# Nanobody substitutions against an LprI-like protein

The target is a lysozyme inhibitor LprI-like N-terminal domain-containing protein from Roseobacteraceae.

Target sequence: MRLVCMFALLAATAPSWAAAQSFPCRSEATQMELTQCAYEDWQAADAELNRAWKIVKPKADRRGQGQGLLQAQRAWLQFRDATCDAERNQYEGGTIAPMIGFACLARVTRTRTQELWQYDY

Starting nanobody (the binder), numbered sequentially: QVQLQESGGGLVQAGGSLRLSCAASGNIFSFINMGWYRQAPGKEREFVAAINFFGKTKYADSVKGRFTISRDNAKNTVYLQMNSLKPEDTAVYYCASLNSGYWGQGTQVTVSS

All structures and binding effects here are computed rather than measured.

## Asparagine 52 to arginine, asparagine 99 to aspartate

What happens when the binder's CDR2 and CDR3 loops each gain a charge?

Computed binding goes down sharply, so the starting design remains the template, the best design so far. The binder's Asn52 lies against target Trp17, while its Asn99 rests on target Trp42 and hydrogen-bonds through its backbone to Arg80. The variant cannot be placed reliably, and either substitution could be responsible.

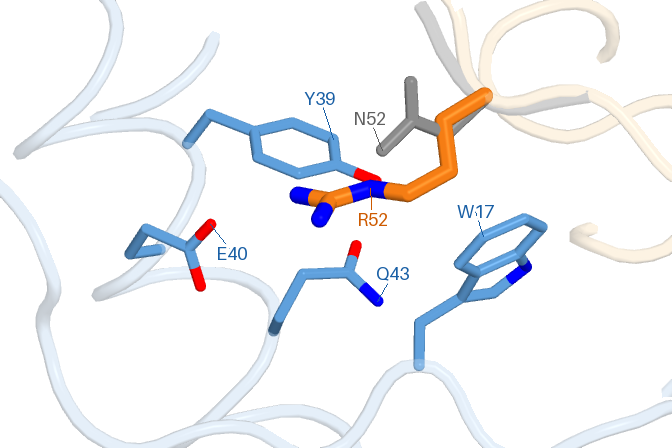
Asparagine 52 to arginine, overlaid on the template's pose near target Trp17 and Tyr39, with the old side chain gray, the new one orange and target residues blue. Here and below, any dashes link polar atoms that lie close in one sampled model; the text goes by what most predictions agree on, which may be fewer bonds.

## Alanine 50 to glutamate, isoleucine 51 to leucine

How do these neighboring CDR2 substitutions fare?

They are predicted to be neutral, and the template stays. The binder's Ala50 meets target Pro15 and Trp17, and its Ile51 only grazes Trp17. Neither replacement keeps a stable contact. The binder shifts, loosening its hold on target Pro15 and Tyr39, while its Asn99 gains a hydrogen bond to target Asp46 that may compensate.

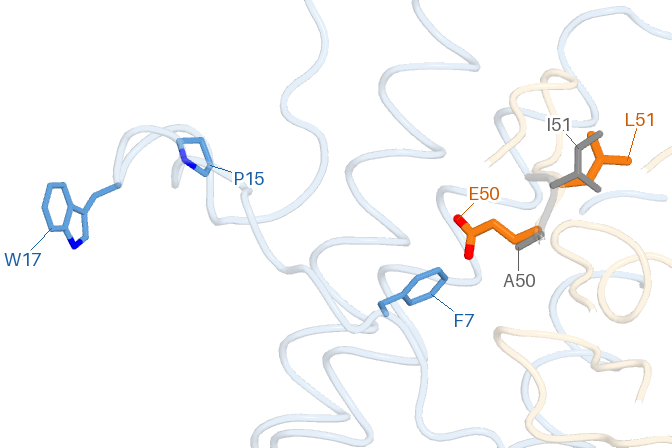
Alanine 50 to glutamate and isoleucine 51 to leucine, near target Pro15 and Trp17.

## Phenylalanine 53 to lysine

What does a positive charge do at this CDR2 position?

It is predicted to be strongly deleterious and is dropped. The binder's Phe53 sits against target Phe102, whereas the lysine variant has no dependable placement. A flexible, charged chain is probably a poor substitute for a ring on this hydrophobic surface.

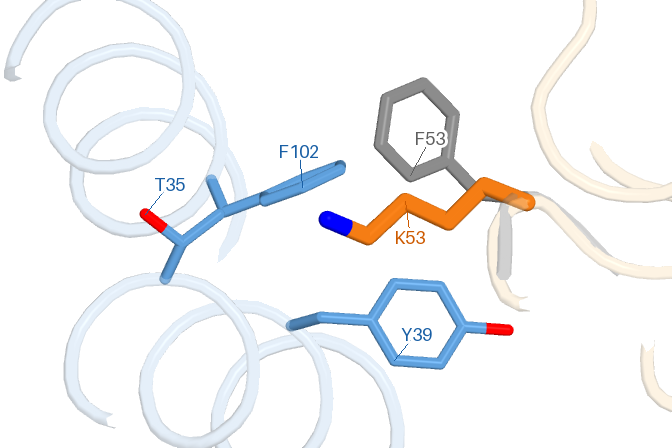
Phenylalanine 53 to lysine, overlaid on the template's pose near target Tyr39 and Phe102.

## Asparagine 52 to valine, phenylalanine 53 to leucine

How does CDR2 respond to a pair of aliphatic side chains?

Computed binding falls steeply, leaving the template unchanged. The binder's Asn52 and Phe53 normally meet target Trp17 and Phe102, respectively, but the variant's position is uncertain. Hydrophobicity alone seems insufficient, though this step cannot separate the substitutions.

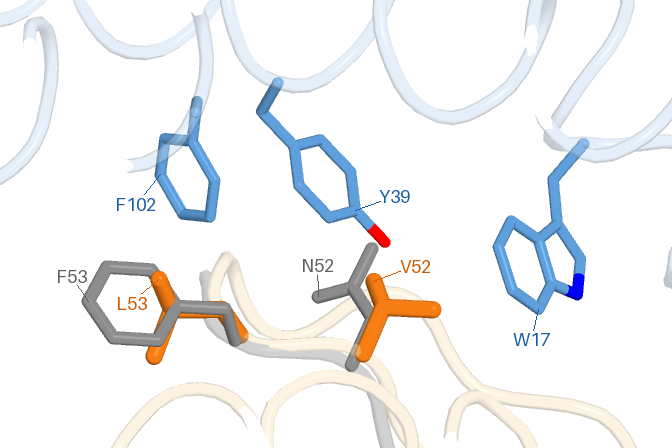
Asparagine 52 to valine and phenylalanine 53 to leucine, near target Trp17 and Phe102.

## Asparagine 99 to histidine

What comes of a polar ring in CDR3?

Computed binding holds steady, and the substitution is not adopted. The binder's His99 preserves the contact with target Trp42 and the backbone bond to Arg80, and adds hydrogen bonds to target Gln43 and Asp46. The contacts do not explain why these additions bring no gain.

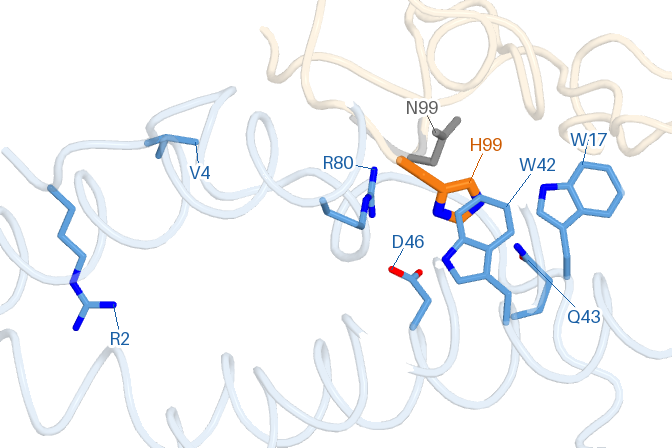
Asparagine 99 to histidine, near target Trp42, Gln43, Asp46 and Arg80.

## Isoleucine 28 to valine, phenylalanine 54 to leucine

What follows from trimming side chains in CDR1 and CDR2?

Computed binding goes down, so the template stands. The binder's Val28 still touches target Arg88. Its Leu54 keeps target Gln36 and Tyr39 but loses Thr35, which binder Phe53 picks up along with Tyr39. The binder also loses hydrogen bonds to target Ser16 and Arg80, and its Lys56 leaves target Trp17. These scattered losses may explain the decline.

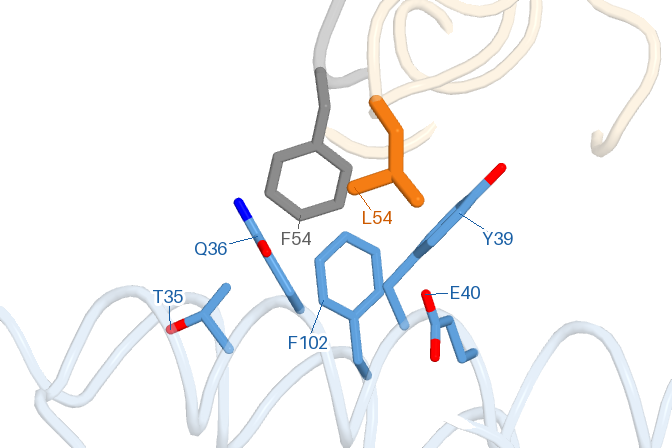
Phenylalanine 54 to leucine, near target Thr35, Gln36 and Tyr39.

## Isoleucine 28 to tyrosine, phenylalanine 54 to methionine

What if CDR1 gains a ring while CDR2 gives one up?

The pair is predicted to be highly deleterious and is discarded. No trustworthy complex emerges. Tyrosine might crowd target Arg88, or methionine might cover target Thr35, Gln36 and Tyr39 less well than the binder's flat Phe54.

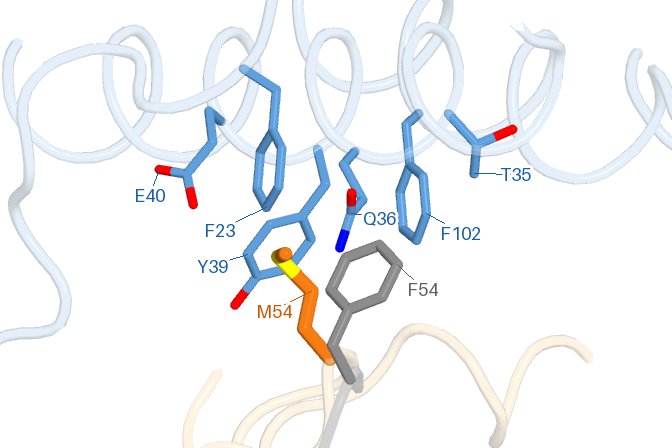
Phenylalanine 54 to methionine, overlaid on the template's pose near target Thr35, Gln36 and Tyr39.

## Asparagine 52 to isoleucine, glycine 101 to valine

What is the effect of branched side chains in CDR2 and CDR3?

Computed binding drops sharply, and the template is retained. The binder's Asn52 lies on target Trp17, while its Gly101 only brushes target Val4 and Phe7. With the variant's placement unresolved, this step alone cannot assign the loss.

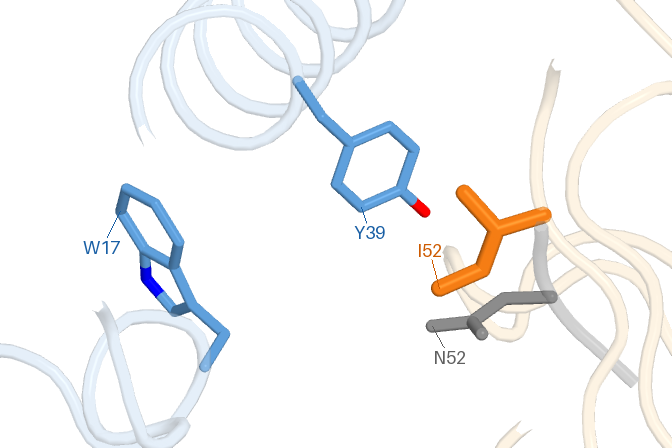
Asparagine 52 to isoleucine, near target Trp17 and Tyr39.

## Glycine 101 to valine

How does this CDR3 substitution behave alone?

It is predicted to be neutral and is not kept. The binder's Val101 reaches target Leu9 and Leu77. Binder Asn99 gains a hydrogen bond to target Asp46, while binder Ser100 loses one to target Asp81. Since valine is tolerated, Ile52 probably caused the previous step's loss.

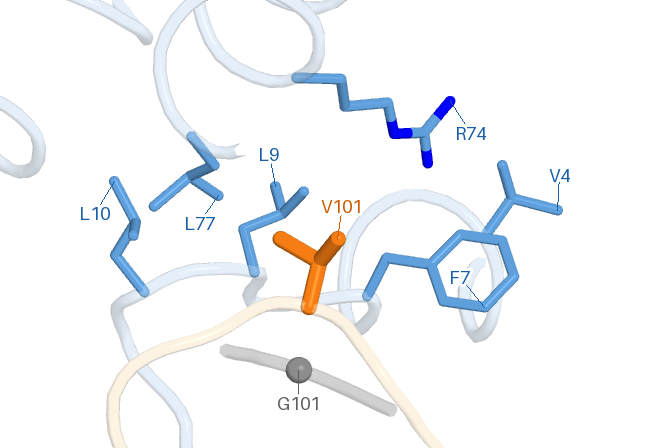
Glycine 101 to valine, near target Leu9 and Leu77.

## Asparagine 99 to valine

What happens when this CDR3 position turns nonpolar?

A large fall in computed binding leaves the template in place. The variant has no clear binding position. The binder's Asn99 and the tolerated histidine both touch target Trp42 and bond through the backbone to Arg80. Valine may suit the polar surroundings poorly, or its branching near the backbone may disturb that bond.

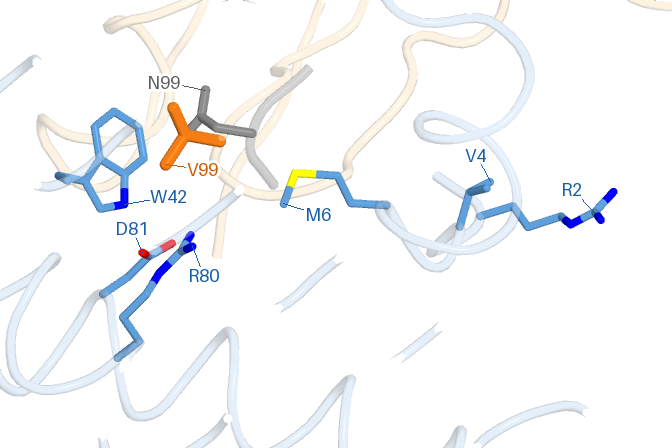
Asparagine 99 to valine, near target Trp42 and Arg80.

## Isoleucine 28 to threonine, asparagine 52 to leucine

What results from a more polar CDR1 and a less polar CDR2?

The predicted effect is strongly deleterious, and neither substitution is kept. The binder's Ile28 and Asn52 normally touch target Arg88 and Trp17, respectively, but the variant cannot be positioned with certainty. Suspicion again falls on position 52, although threonine may contribute.

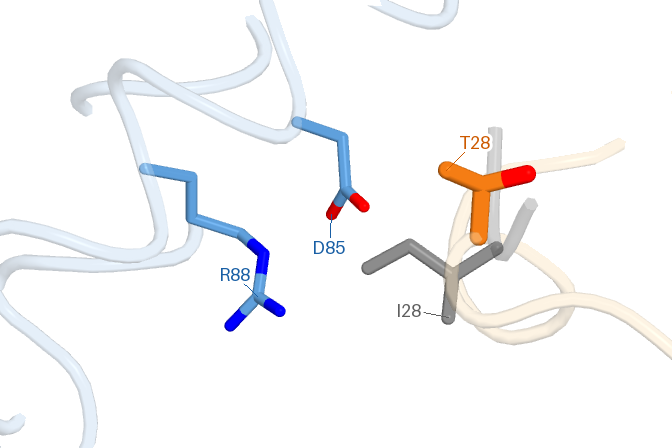
Isoleucine 28 to threonine, overlaid on the template's pose near target Asp85 and Arg88.

## Asparagine 27 to tyrosine, phenylalanine 54 to tyrosine

How does the binder fare with new tyrosines in CDR1 and CDR2?

Computed binding goes far down, so the template holds. The modelled arrangement is unreliable. Tyrosine could disrupt the hydrogen bond from binder Asn27 to the backbone of target Asp81, or the added hydroxyl at binder position 54 could fit badly near target Thr35, Gln36 and Tyr39.

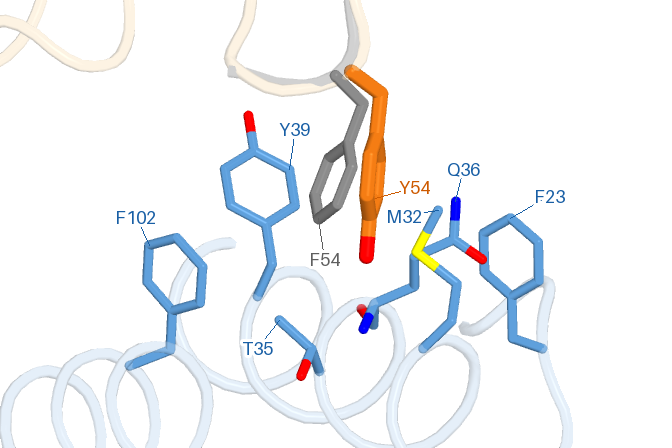
Phenylalanine 54 to tyrosine, overlaid on the template's pose near target Thr35, Gln36 and Tyr39.

## Serine 30 to arginine, asparagine 52 to tryptophan

What do bulkier residues in CDR1 and CDR2 bring?

They are predicted to be severely deleterious and are set aside. The binder's Ser30 hydrogen-bonds to target Asp81. Arginine could in principle pair with that acid, and tryptophan could stack on target Trp17, yet no convincing complex forms. Either may be too large.

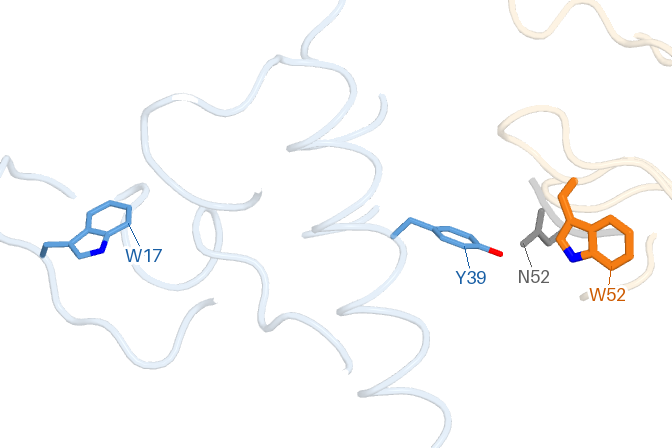
Asparagine 52 to tryptophan, near target Trp17 and Tyr39.

## Asparagine 33 to leucine, phenylalanine 54 to asparagine

What if CDR1 loses an amide and CDR2 gains one?

Computed binding declines steeply, and the template is unchanged. The binder's Asn33 touches target Trp17 and hydrogen-bonds to Tyr39, which binder Phe54 also covers. Leucine cannot make that bond and asparagine offers less surface than a ring, but the variant's uncertain placement leaves both explanations tentative.

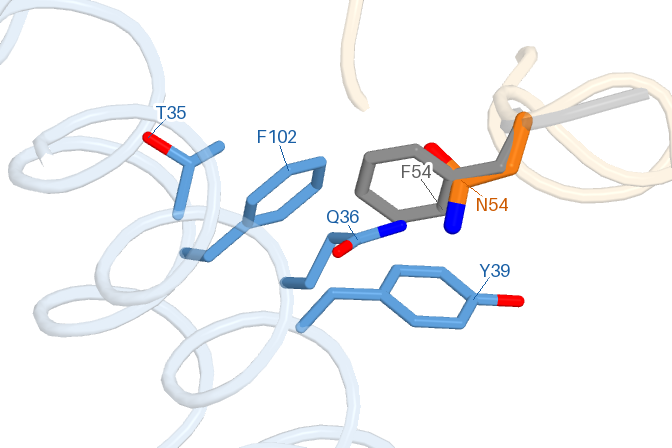
Phenylalanine 54 to asparagine, overlaid on the template's pose near target Thr35, Gln36 and Tyr39.

## Glycine 101 to tryptophan

What does the largest side chain do at this CDR3 position?

Computed binding goes up, and this variant becomes the template. Where glycine hardly reached the target, the binder's Trp101 contacts target Phe7, Leu10, Ala11, Trp53, Gln73 and Leu77. It probably fills a largely hydrophobic space that valine was too small to exploit. Binder Tyr37 also meets target Leu10, and binder Asn99 and Tyr102 gain hydrogen bonds to target Asp46 and Gln78, respectively.

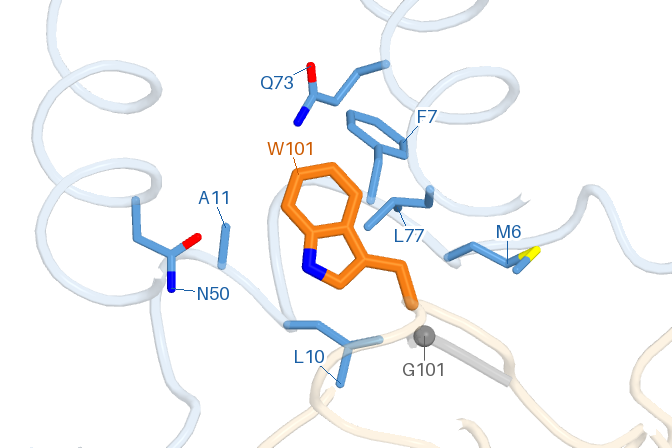
Glycine 101 to tryptophan, near target Phe7, Leu10, Gln73 and Leu77.

## Asparagine 33 to aspartate, asparagine 99 to histidine

How does an acid in CDR1 combine with histidine in CDR3?

The pair is predicted to be beneficial and enters the template. The binder's Asp33 keeps the hydrogen bonds that Asn33 now makes to target Tyr39 and Gln43, but no longer rests on Trp17. Its His99 retains the existing contacts, lies closer against target Asp46 and adds a bond to Gln43.

This polar network may outweigh the loss of binder Ser100's bond to target Asp81 and of some packing at target Phe7 and Leu10. Histidine alone was neutral on the earlier template, but aspartate is never tested alone, so neither can take the credit.

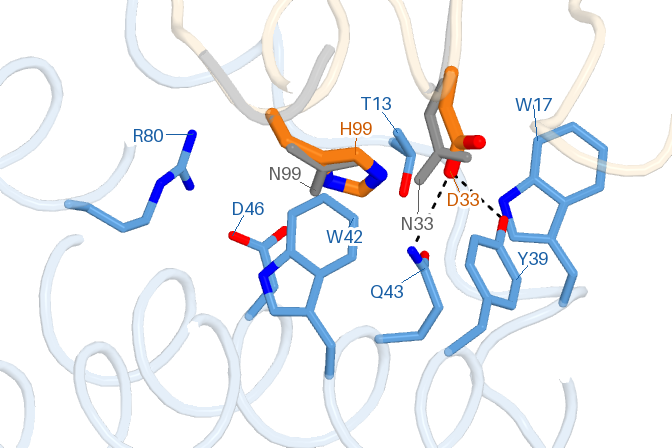
Asparagine 33 to aspartate and asparagine 99 to histidine, near target Tyr39, Gln43 and Asp46.

## Isoleucine 32 to valine

What does removing one carbon from this CDR1 residue do?

Computed binding is about level, so isoleucine stays. The binder's Val32 still meets target Trp42 and Phe102 and also touches Tyr39. This aromatic patch seems to accept either branched side chain.

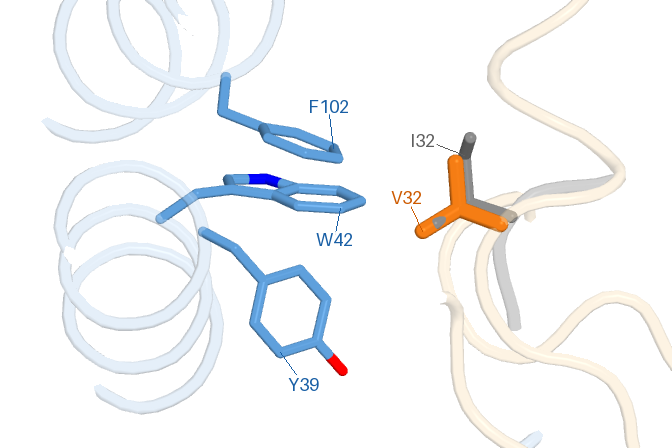
Isoleucine 32 to valine, near target Tyr39, Trp42 and Phe102.

## Phenylalanine 29 to serine, lysine 56 to serine

What comes of placing serines in CDR1 and CDR2?

Computed binding rises, and both substitutions join the template. The binder's Phe29 spans target Asp81, Cys84, Asp85, Gly101 and Leu105. Ser29 keeps Asp81 and Leu105 and hydrogen-bonds to Asp85 through side chain and backbone. Binder Asn27 and Ile28 also gain bonds to target Asp85, and binder Ser30 to target Asp81.

The smaller residue may let CDR1 settle against these acids. Binder position 56 only skims target Trp17 before and after, though its contribution cannot be excluded.

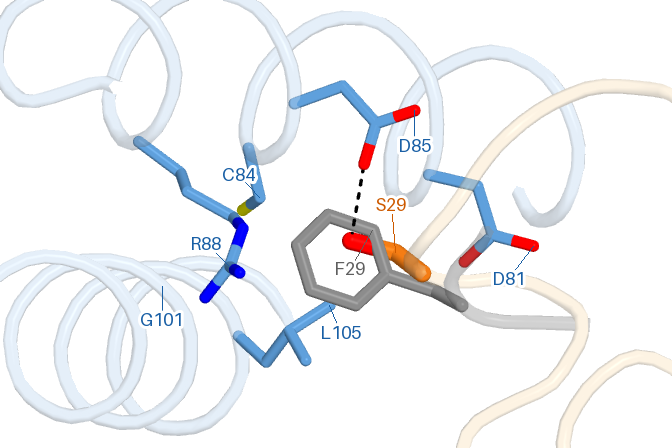
Phenylalanine 29 to serine, near target Asp81, Asp85 and Leu105.

## What this target wants from a binder

The best design carries Ser29, Asp33, Ser56, His99 and Trp101. Its computed binding is far above the start's, and its interface is predicted with confidence.

Final sequence: QVQLQESGGGLVQAGGSLRLSCAASGNISSFIDMGWYRQAPGKEREFVAAINFFGSTKYADSVKGRFTISRDNAKNTVYLQMNSLKPEDTAVYYCASLHSWYWGQGTQVTVSS

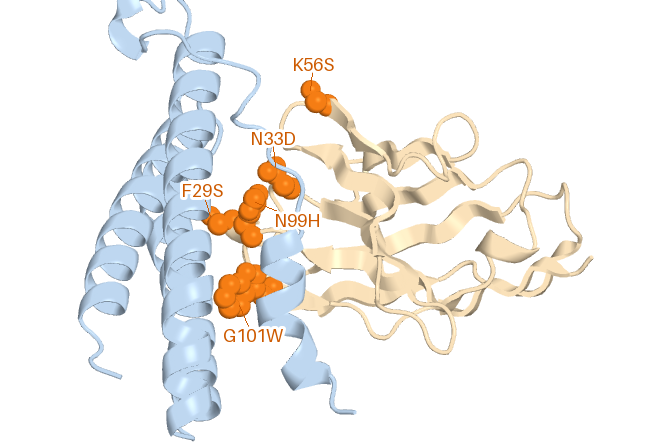
The final complex, with the target pale blue, the binder pale orange and side chains that differ from the start as orange spheres.

The predictions favor a large aromatic at binder position 101, against target Trp53, Gln73 and Leu77. They also favor keeping binder Phe53 on target Phe102, and binder Phe54 along the target helix from Met32 to Tyr39, although position 54 is only tested in pairs. Isoleucine or valine suits binder position 32, beside target Trp42 and Phe102.

Elsewhere they favor hydrogen bonding: the binder's small Asn27, Ser29 and Ser30 facing target Asp81 and Asp85, its Asp33 and His99 facing target Tyr39, Gln43 and Asp46, and its Ser100 facing target Arg80 and Asp81.

The clearest substitutions to avoid in the binder are lysine at 53 and valine at 99. Its Asn52 is also best left beside target Trp17, since every variant replacing it is predicted to bind far worse, though each carries another substitution too.